Side-chain changes in a nanobody designed against a Halanaerobium nuclease-family protein

The target, a PD-(D/E)XK nuclease superfamily protein from Halanaerobium (possibly just one domain): MTEAEMVKICYDKFKVNNNYKNIIREVPFLSRSIDMVLVTHKNEIVSIEFKLKNWKQAIKQALDHKNGADRAYICMPEPPTGFNKLFIEELKERGIGLIEFNPADDAINFIIEAEKNDNRWFPNINSLKDIVNRIANKKIFAI

The starting nanobody: QVQLVESGGGLVQPGRSLRLSCAASGYNISTLLVAWYRQAPGKQRELVASILPPTLINYADSVKGRFTISRDNGKNTVYLQMNSLKPEDTAVYYCNVRALKYWGQGTQVTVSS

Predicted complex (target, then binder):
Amino acid sequence: MTEAEMVKICYDKFKVNNNYKNIIREVPFLSRSIDMVLVTHKNEIVSIEFKLKNWKQAIKQALDHKNGADRAYICMPEPPTGFNKLFIEELKERGIGLIEFNPADDAINFIIEAEKNDNRWFPNINSLKDIVNRIANKKIFAI
Amino acid sequence: QVQLVESGGGLVQPGRSLRLSCAASGYNISTLLVAWYRQAPGKQRELVASILPPTLINYADSVKGRFTISRDNGKNTVYLQMNSLKPEDTAVYYCNVRALKYWGQGTQVTVSS
Repeated sequence: MTEAEMVKICYDKFKVNNNYKNIIREVPFLSRSIDMVLVTHKNEIVSIEFKLKNWKQAIKQALDHKNGADRAYICMPEPPTGFNKLFIEELKERGIGLIEFNPADDAINFIIEAEKNDNRWFPNINSLKDIVNRIANKKIFAI
Repeated sequence: QVQLVESGGGLVQPGRSLRLSCAASGYNISTLLVAWYRQAPGKQRELVASILPPTLINYADSVKGRFTISRDNGKNTVYLQMNSLKPEDTAVYYCNVRALKYWGQGTQVTVSS
């Protein structure tokens, strides 16, 4: 299973839920691309970084997301030995949430809640909310 | 280092209520998914209810409307309120912290006339 396959499966499952106002893949932010952004019905911006194994890199990328997102998550398949305990401690310390992906049945489960980020850094020109709103509005009016 | 201690089980008549507690020590569980499972004799362990704050709560179909999961983060404790108990609810009830794969030792619930 590839990262892209996991992202697609999770995207499709999030859409079926109908729990989100918008779901957007590959959102440009701070010279990078966020793998997935969920917009809640309360207009919270939730970022998700997807990784198969490299949890240290996932944390670095999710920390970058916290510059613009209200909540930041990492989505990973659980390894056979369980998640690394240092990973779990870093998530809790940094307020990053965890979504577990189960490759056997494609189930997704939120298992650690992300903290609400009240100290977001906003560039004056291109906040993540502005970028997401522009993408969502383009979809509404495109034919 | 993390201990989960279930309590509140017992023998009760059908239609009565019990409240189970899962108290965690050695680790703050306030942001973690916590679940109650049960295992009846000769059966597989099954999910009963789960909670991830603030609002992500799930129940098995067999307990919906009768059981309520809740948490008190000040006490680092998760509860299962079990109302309208039936003989089919007889099982050992286990508390689980999903992210860390921690389990308690279980508490026996027996519903018998």

The site combined a helical patch of the target (K85, I88, E89, K92), strand residues (L98, E100, N109 to I112) and loop residues (E78, F83, E113). The binder's CDR1 reached the helix and paired backbone to backbone with target I111 and E113. CDR2 rested against target F110 and I112, while CDR3 mixed nonpolar contacts with salt bridges to target E78 and E100.

All structures and binding outcomes here came from computation, with nothing measured. Numbering is sequential along each chain and follows no antibody scheme. Every change was to the binder and was made on the running best, initially the starting design.

T31→F with P54→Y made no appreciable difference to predicted binding. In CDR1, T31 had shared a backbone hydrogen bond with target E113, which F31 traded for contact with target I88, K92 and I112. In CDR2, P54 had only grazed target E113, whereas Y54 hydrogen bonded to it and to E115. However, binder Y27 and N28 let go of target K92. Gains and losses may have cancelled, and neither change was kept.

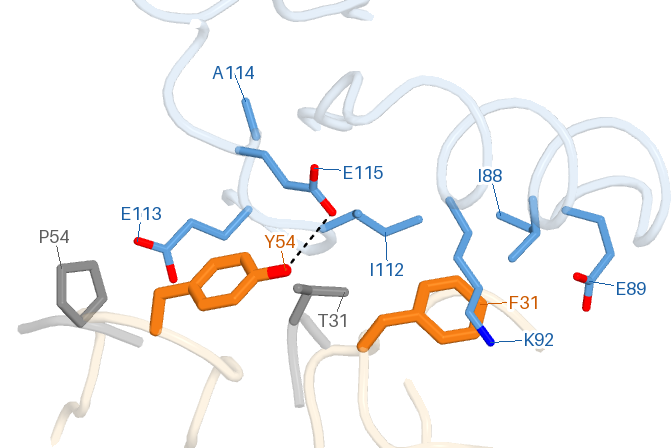
T31→F and P54→Y near target I88, K92, I112, E113 and E115, with old side chains gray, new ones orange and target residues blue. Dashes in these pictures mark polar contacts in a single prediction; only those that persist from model to model count as bonds in the text.

The L32→G variant was predicted to bind much less tightly than the running best. L32 in CDR1 had rested against target I112, and with glycine there the binder could not be placed reliably. Glycine removes the nonpolar side chain and loosens the backbone, and either could have unsettled the loop.

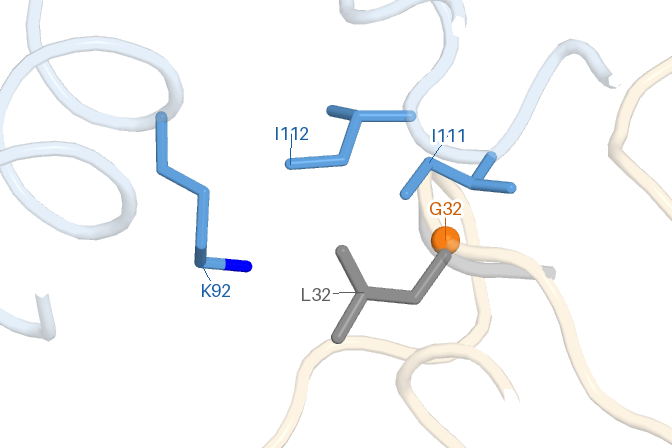
L32→G, laid onto the earlier design's pose, with target K92, I111 and I112.

T31→G with A99→V gave a stronger predicted binder and became the running best. G31 kept the backbone hydrogen bond to target E113, which needs no side chain. In CDR3, A99 had reached only target I112, while V99 also met I88 and I111. Better filling of this hydrophobic patch is the likely explanation, although the two changes were not tested separately.

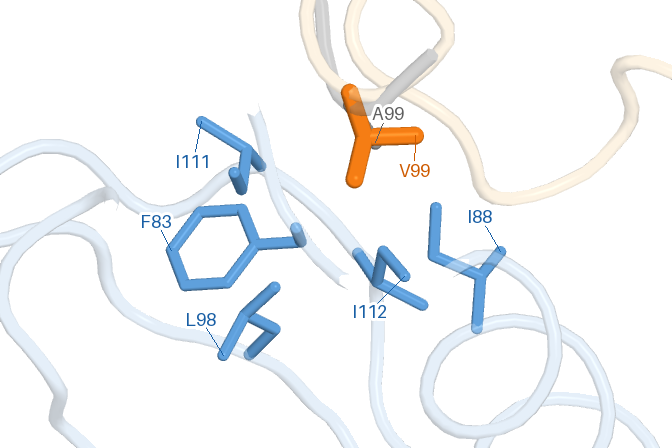
A99→V among target F83, I88, L98, I111 and I112.

N28→L with L52→F made predicted binding much weaker. In CDR1, L28 kept the backbone hydrogen bond that N28 had made to target K92. In CDR2, F52 retained the leucine's contacts with target F110, I112 and E113 and added I111, but binder L100 came away from target I88. The larger ring may have shifted the binder, though the contacts hardly account for so big a drop.

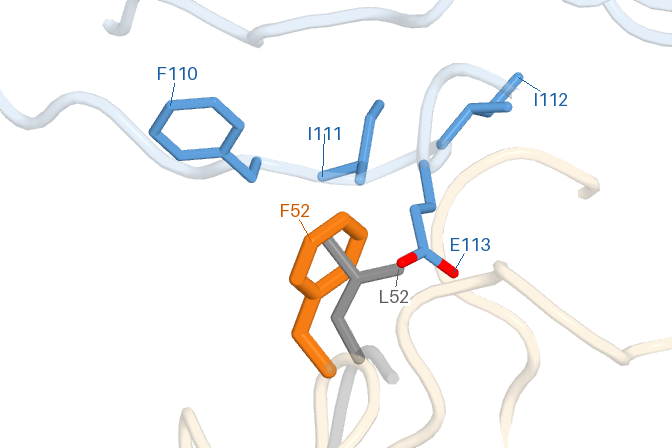
L52→F beside target F110, I111, I112 and E113.

The modelled complex with the L33→E variant was far weaker than that of the running best. L33 in CDR1 had paired its backbone with target I111 and laid its side chain against the same residue. With glutamate, no dependable binding arrangement emerged. A carboxylate is probably costly beside a nonpolar side chain, especially at a site that already carries several glutamates.

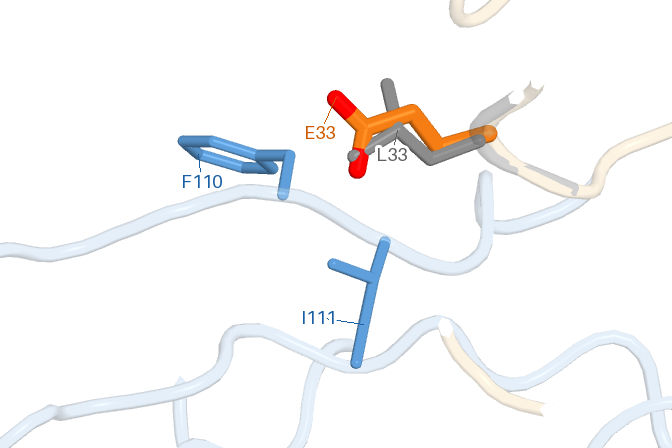
L33→E next to target F110 and I111.

As a variant of the running best, L33→K was predicted to be about equally effective, and leucine stayed. K33 preserved both the backbone pairing and the side-chain contact with target I111, and added a hydrogen bond to target N109. Lysine's long hydrocarbon stem can apparently stand in for leucine, so the trouble with glutamate was probably not charge as such, but its sign or its shorter reach.

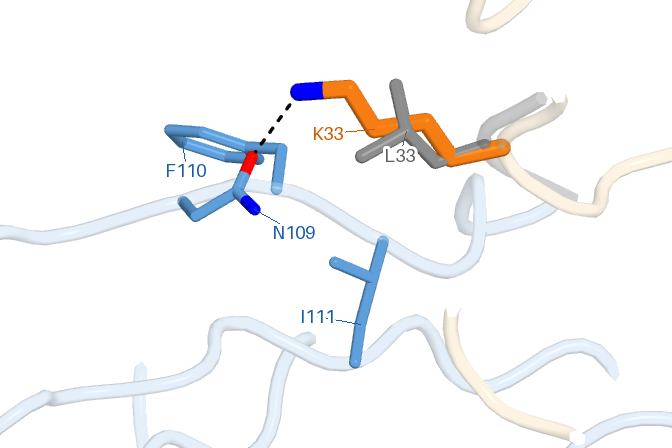
L33→K with target N109, F110 and I111.

L52→R with L56→A greatly weakened predicted binding. Both CDR2 leucines had lain against target F110, with L52 also touching I112 and E113, and the variant found no trustworthy position on the target. Putting a charge into this largely nonpolar contact while trimming its neighbour plausibly broke it up, but the blame cannot be divided.

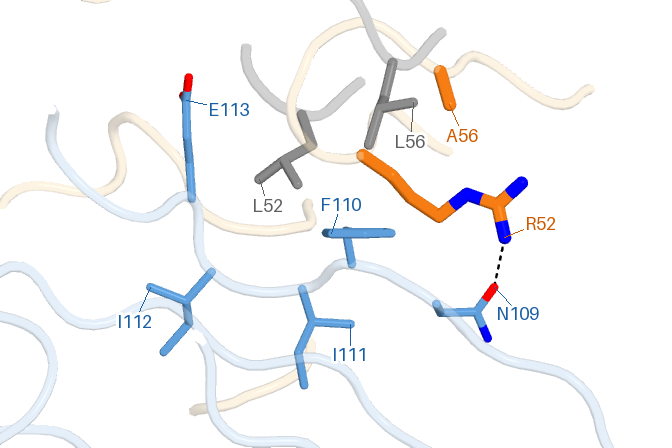
L52→R and L56→A facing the target stretch from N109 to E113.

The P53→T variant was predicted to bind much more tightly and became the running best. P53 in CDR2 had only brushed target E113, whereas T53 settled against it. That small difference does not explain the size of the gain. Replacing proline frees the backbone and restores an amide hydrogen, so the loop may have adopted a better shape.

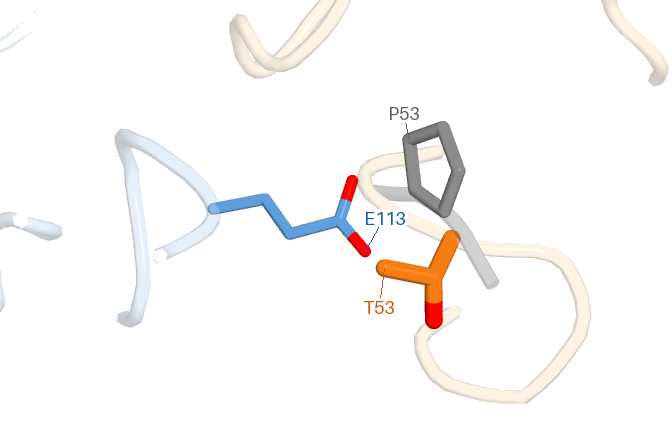
P53→T beside target E113.

Y27→H with G31→F produced a much weaker predicted binder. Y27 in CDR1 had hydrogen bonded to target E89 and leaned on E89 and K92, while the shorter histidine scarcely reached K92. F31 kept the backbone bond to target E113 and added contact with E113 and E115, but the links from binder N28 to target K92 and binder L100 to target I88 disappeared. Since F31 had been tolerated in another pairing, losing the tyrosine is the likelier cause, though not a proven one.

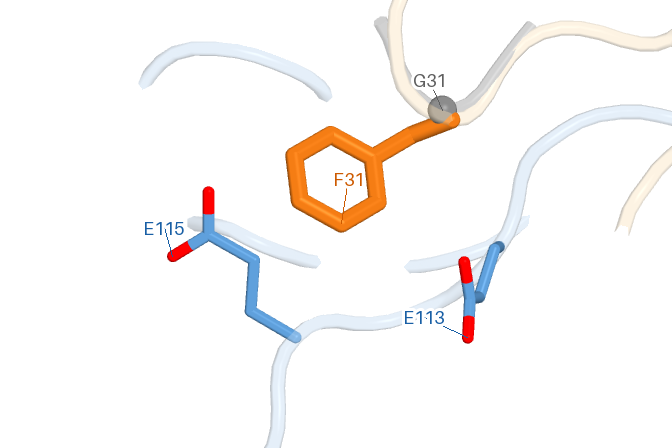
G31→F near target E113 and E115.

Y27→T with L32→G made binding much weaker in the prediction. T27 held none of the tyrosine's contacts with the target helix, and G32 gave up target I112 for a glancing touch of I111. Binder N28 and L100 also left the helix, and new contacts, including a salt bridge from binder R98 to target E78, did not compensate. L32→G had been very damaging alone, so this says little about threonine itself.

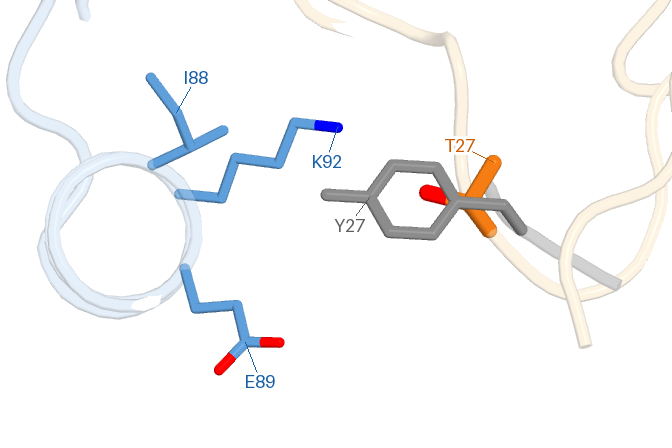
Y27→T near target I88, E89 and K92.

The variant carrying I29→R and L32→I was expected to bind far less tightly than the running best. I29 in CDR1 had made no consistent contact with the target, and R29 only skimmed target K92. I32 met K92 instead of I112, and binder Y27 lost its hold on target E89 and K92. CDR1 seems to have been rearranged, perhaps by isoleucine's branching near the backbone, or because I29 had supported the loop from within.

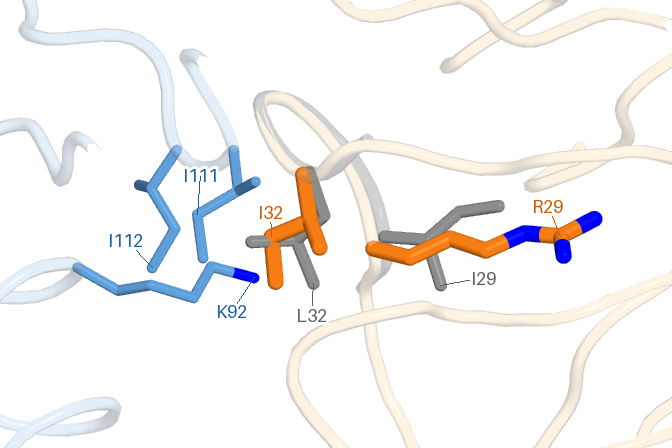
I29→R and L32→I with target K92, I111 and I112.

N28→D was predicted to be about as effective a binder as the running best and was not kept. D28 made the same backbone hydrogen bond to target K92 as asparagine had. A negative charge near a lysine might look attractive, but no salt bridge appeared, consistent with this position contributing mainly through its backbone.

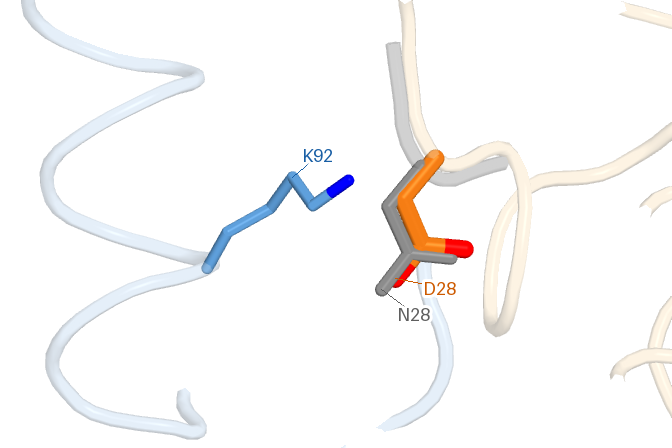
N28→D beside target K92.

S30→G left predicted binding essentially unchanged, and serine stayed. Both residues made only marginal contact with target K92, so the hydroxyl at this CDR1 position was probably contributing little.

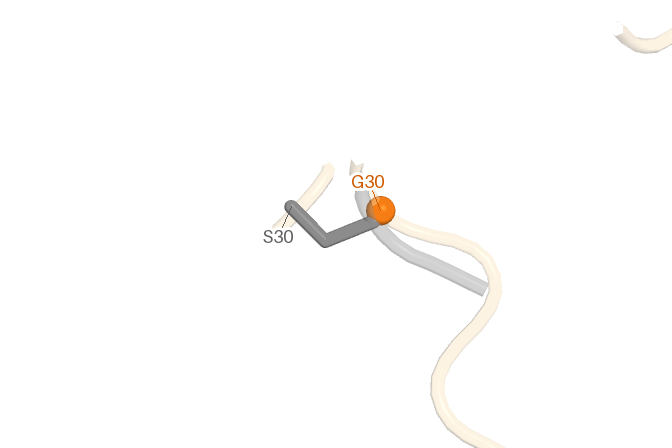
S30→G, with no target residue close enough to be drawn.

The computed complex with N28→W and L52→V was less tight than that of the running best. W28 still made the backbone hydrogen bond to target K92. V52 kept target E113 but no longer reached F110 or I112, and binder L100 lost target I88. The shorter side chain at 52 is the natural suspect, though the tryptophan may have contributed. No variant that replaced L52, whether with a larger, smaller or charged residue, had held up.

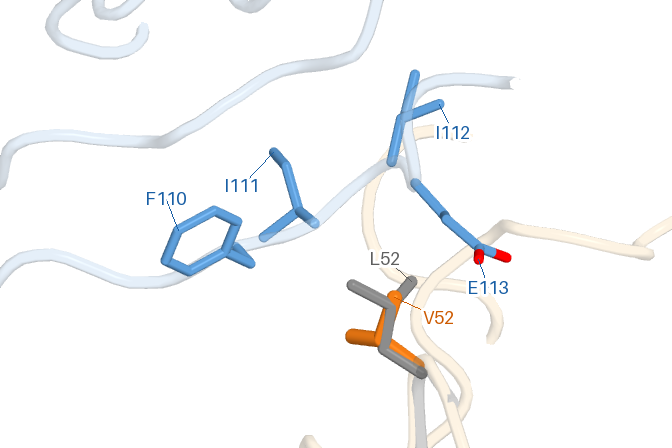
L52→V facing target F110, I111, I112 and E113.

L33→V with L56→I gave a far weaker predicted binder. V33 retained the leucine's backbone and side-chain contacts with target I111, but I56 lost the contact L56 had made with target F110. That points toward position 56 without isolating it. Both replacements stay hydrophobic while branching closer to the backbone, so shape probably mattered as well as greasiness.

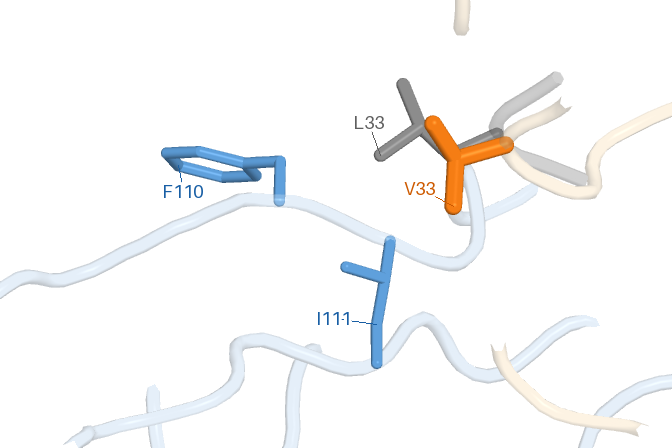
L33→V next to target F110 and I111.

Y27→K with T53→V made predicted binding weaker. K27 formed no lasting contact with the target, although E89, the tyrosine's partner, offered an opposite charge. V53 sat against target E113 as threonine had, and binder L52 picked up target I111, but binder L100 again lost target I88. The missing grip on the helix could explain the drop, though a role for the threonine hydroxyl cannot be excluded.

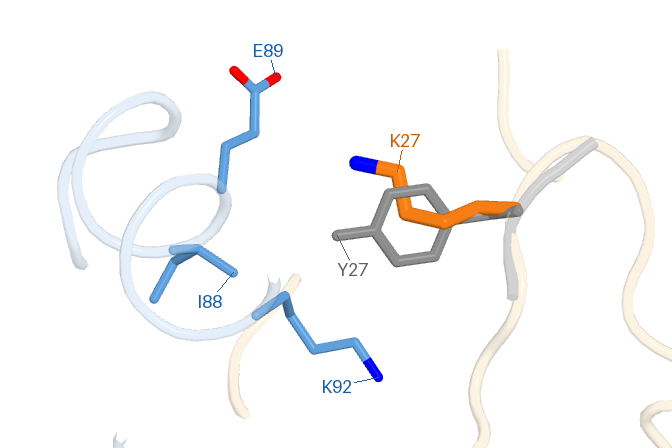
Y27→K near target I88, E89 and K92.

The variant with L100→H and K101→N in CDR3 was predicted to bind more tightly and became the running best. H100 kept the leucine's contact with target I88. N101 gave up the lysine's salt bridge to target E78, but binder R98 took over that partner while keeping target E100. Binder V99 also reached target F83, and binder Y27 gained a hydrogen bond to target K92. The benefit may have come from the neighbours settling better, and it cannot be assigned to either change alone.

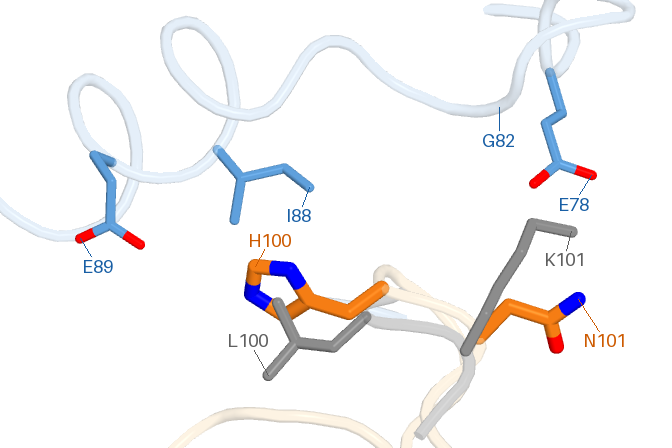
L100→H and K101→N with target E78, G82, I88 and E89.

That variant was the best overall. It carried T31→G, P53→T, A99→V, L100→H and K101→N, had a confidently modelled interface and was predicted to bind far better than the starting design.

Its sequence: QVQLVESGGGLVQPGRSLRLSCAASGYNISGLLVAWYRQAPGKQRELVASILTPTLINYADSVKGRFTISRDNGKNTVYLQMNSLKPEDTAVYYCNVRVHNYWGQGTQVTVSS

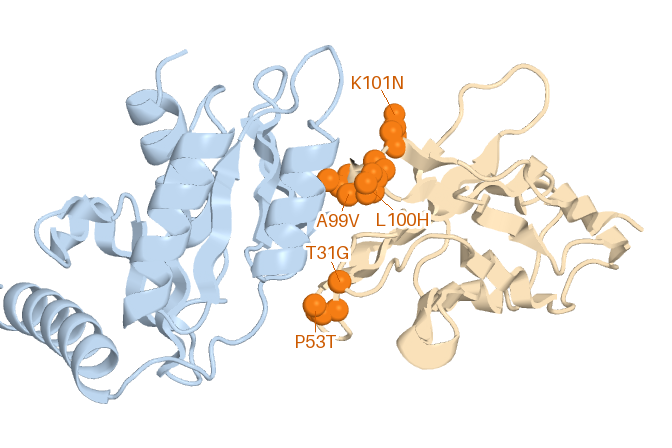
The final complex, with the target pale blue, the binder pale orange and side chains that differ from the start as orange spheres.

For this target, the predictions favor backbone pairing from binder positions 31 and 33 to target E113 and I111, surrounded by well-fitted nonpolar side chains. That means leucine at 32 against target I112, leucines at 52 and 56 against target F110, and valine at 99 among target F83, I88, I111 and I112. Position 33 accepted leucine or lysine, and threonine was strongly preferred to proline at 53. Around this core, the models favor tyrosine at 27 for target E89 and K92, arginine at 98 for target E78 and E100, and a side chain at 100 that stays on target I88. Positions 28 and 30 tolerated modest changes, and lysine at 101 was not essential.

The clearest things to avoid, according to the predictions, are glycine at 32 and glutamate at 33. Replacing Y27, L52 or L56 also went badly each time, although always alongside another change. Even swaps between hydrophobic residues deserve caution here, and extra contacts did not by themselves mean stronger predicted binding.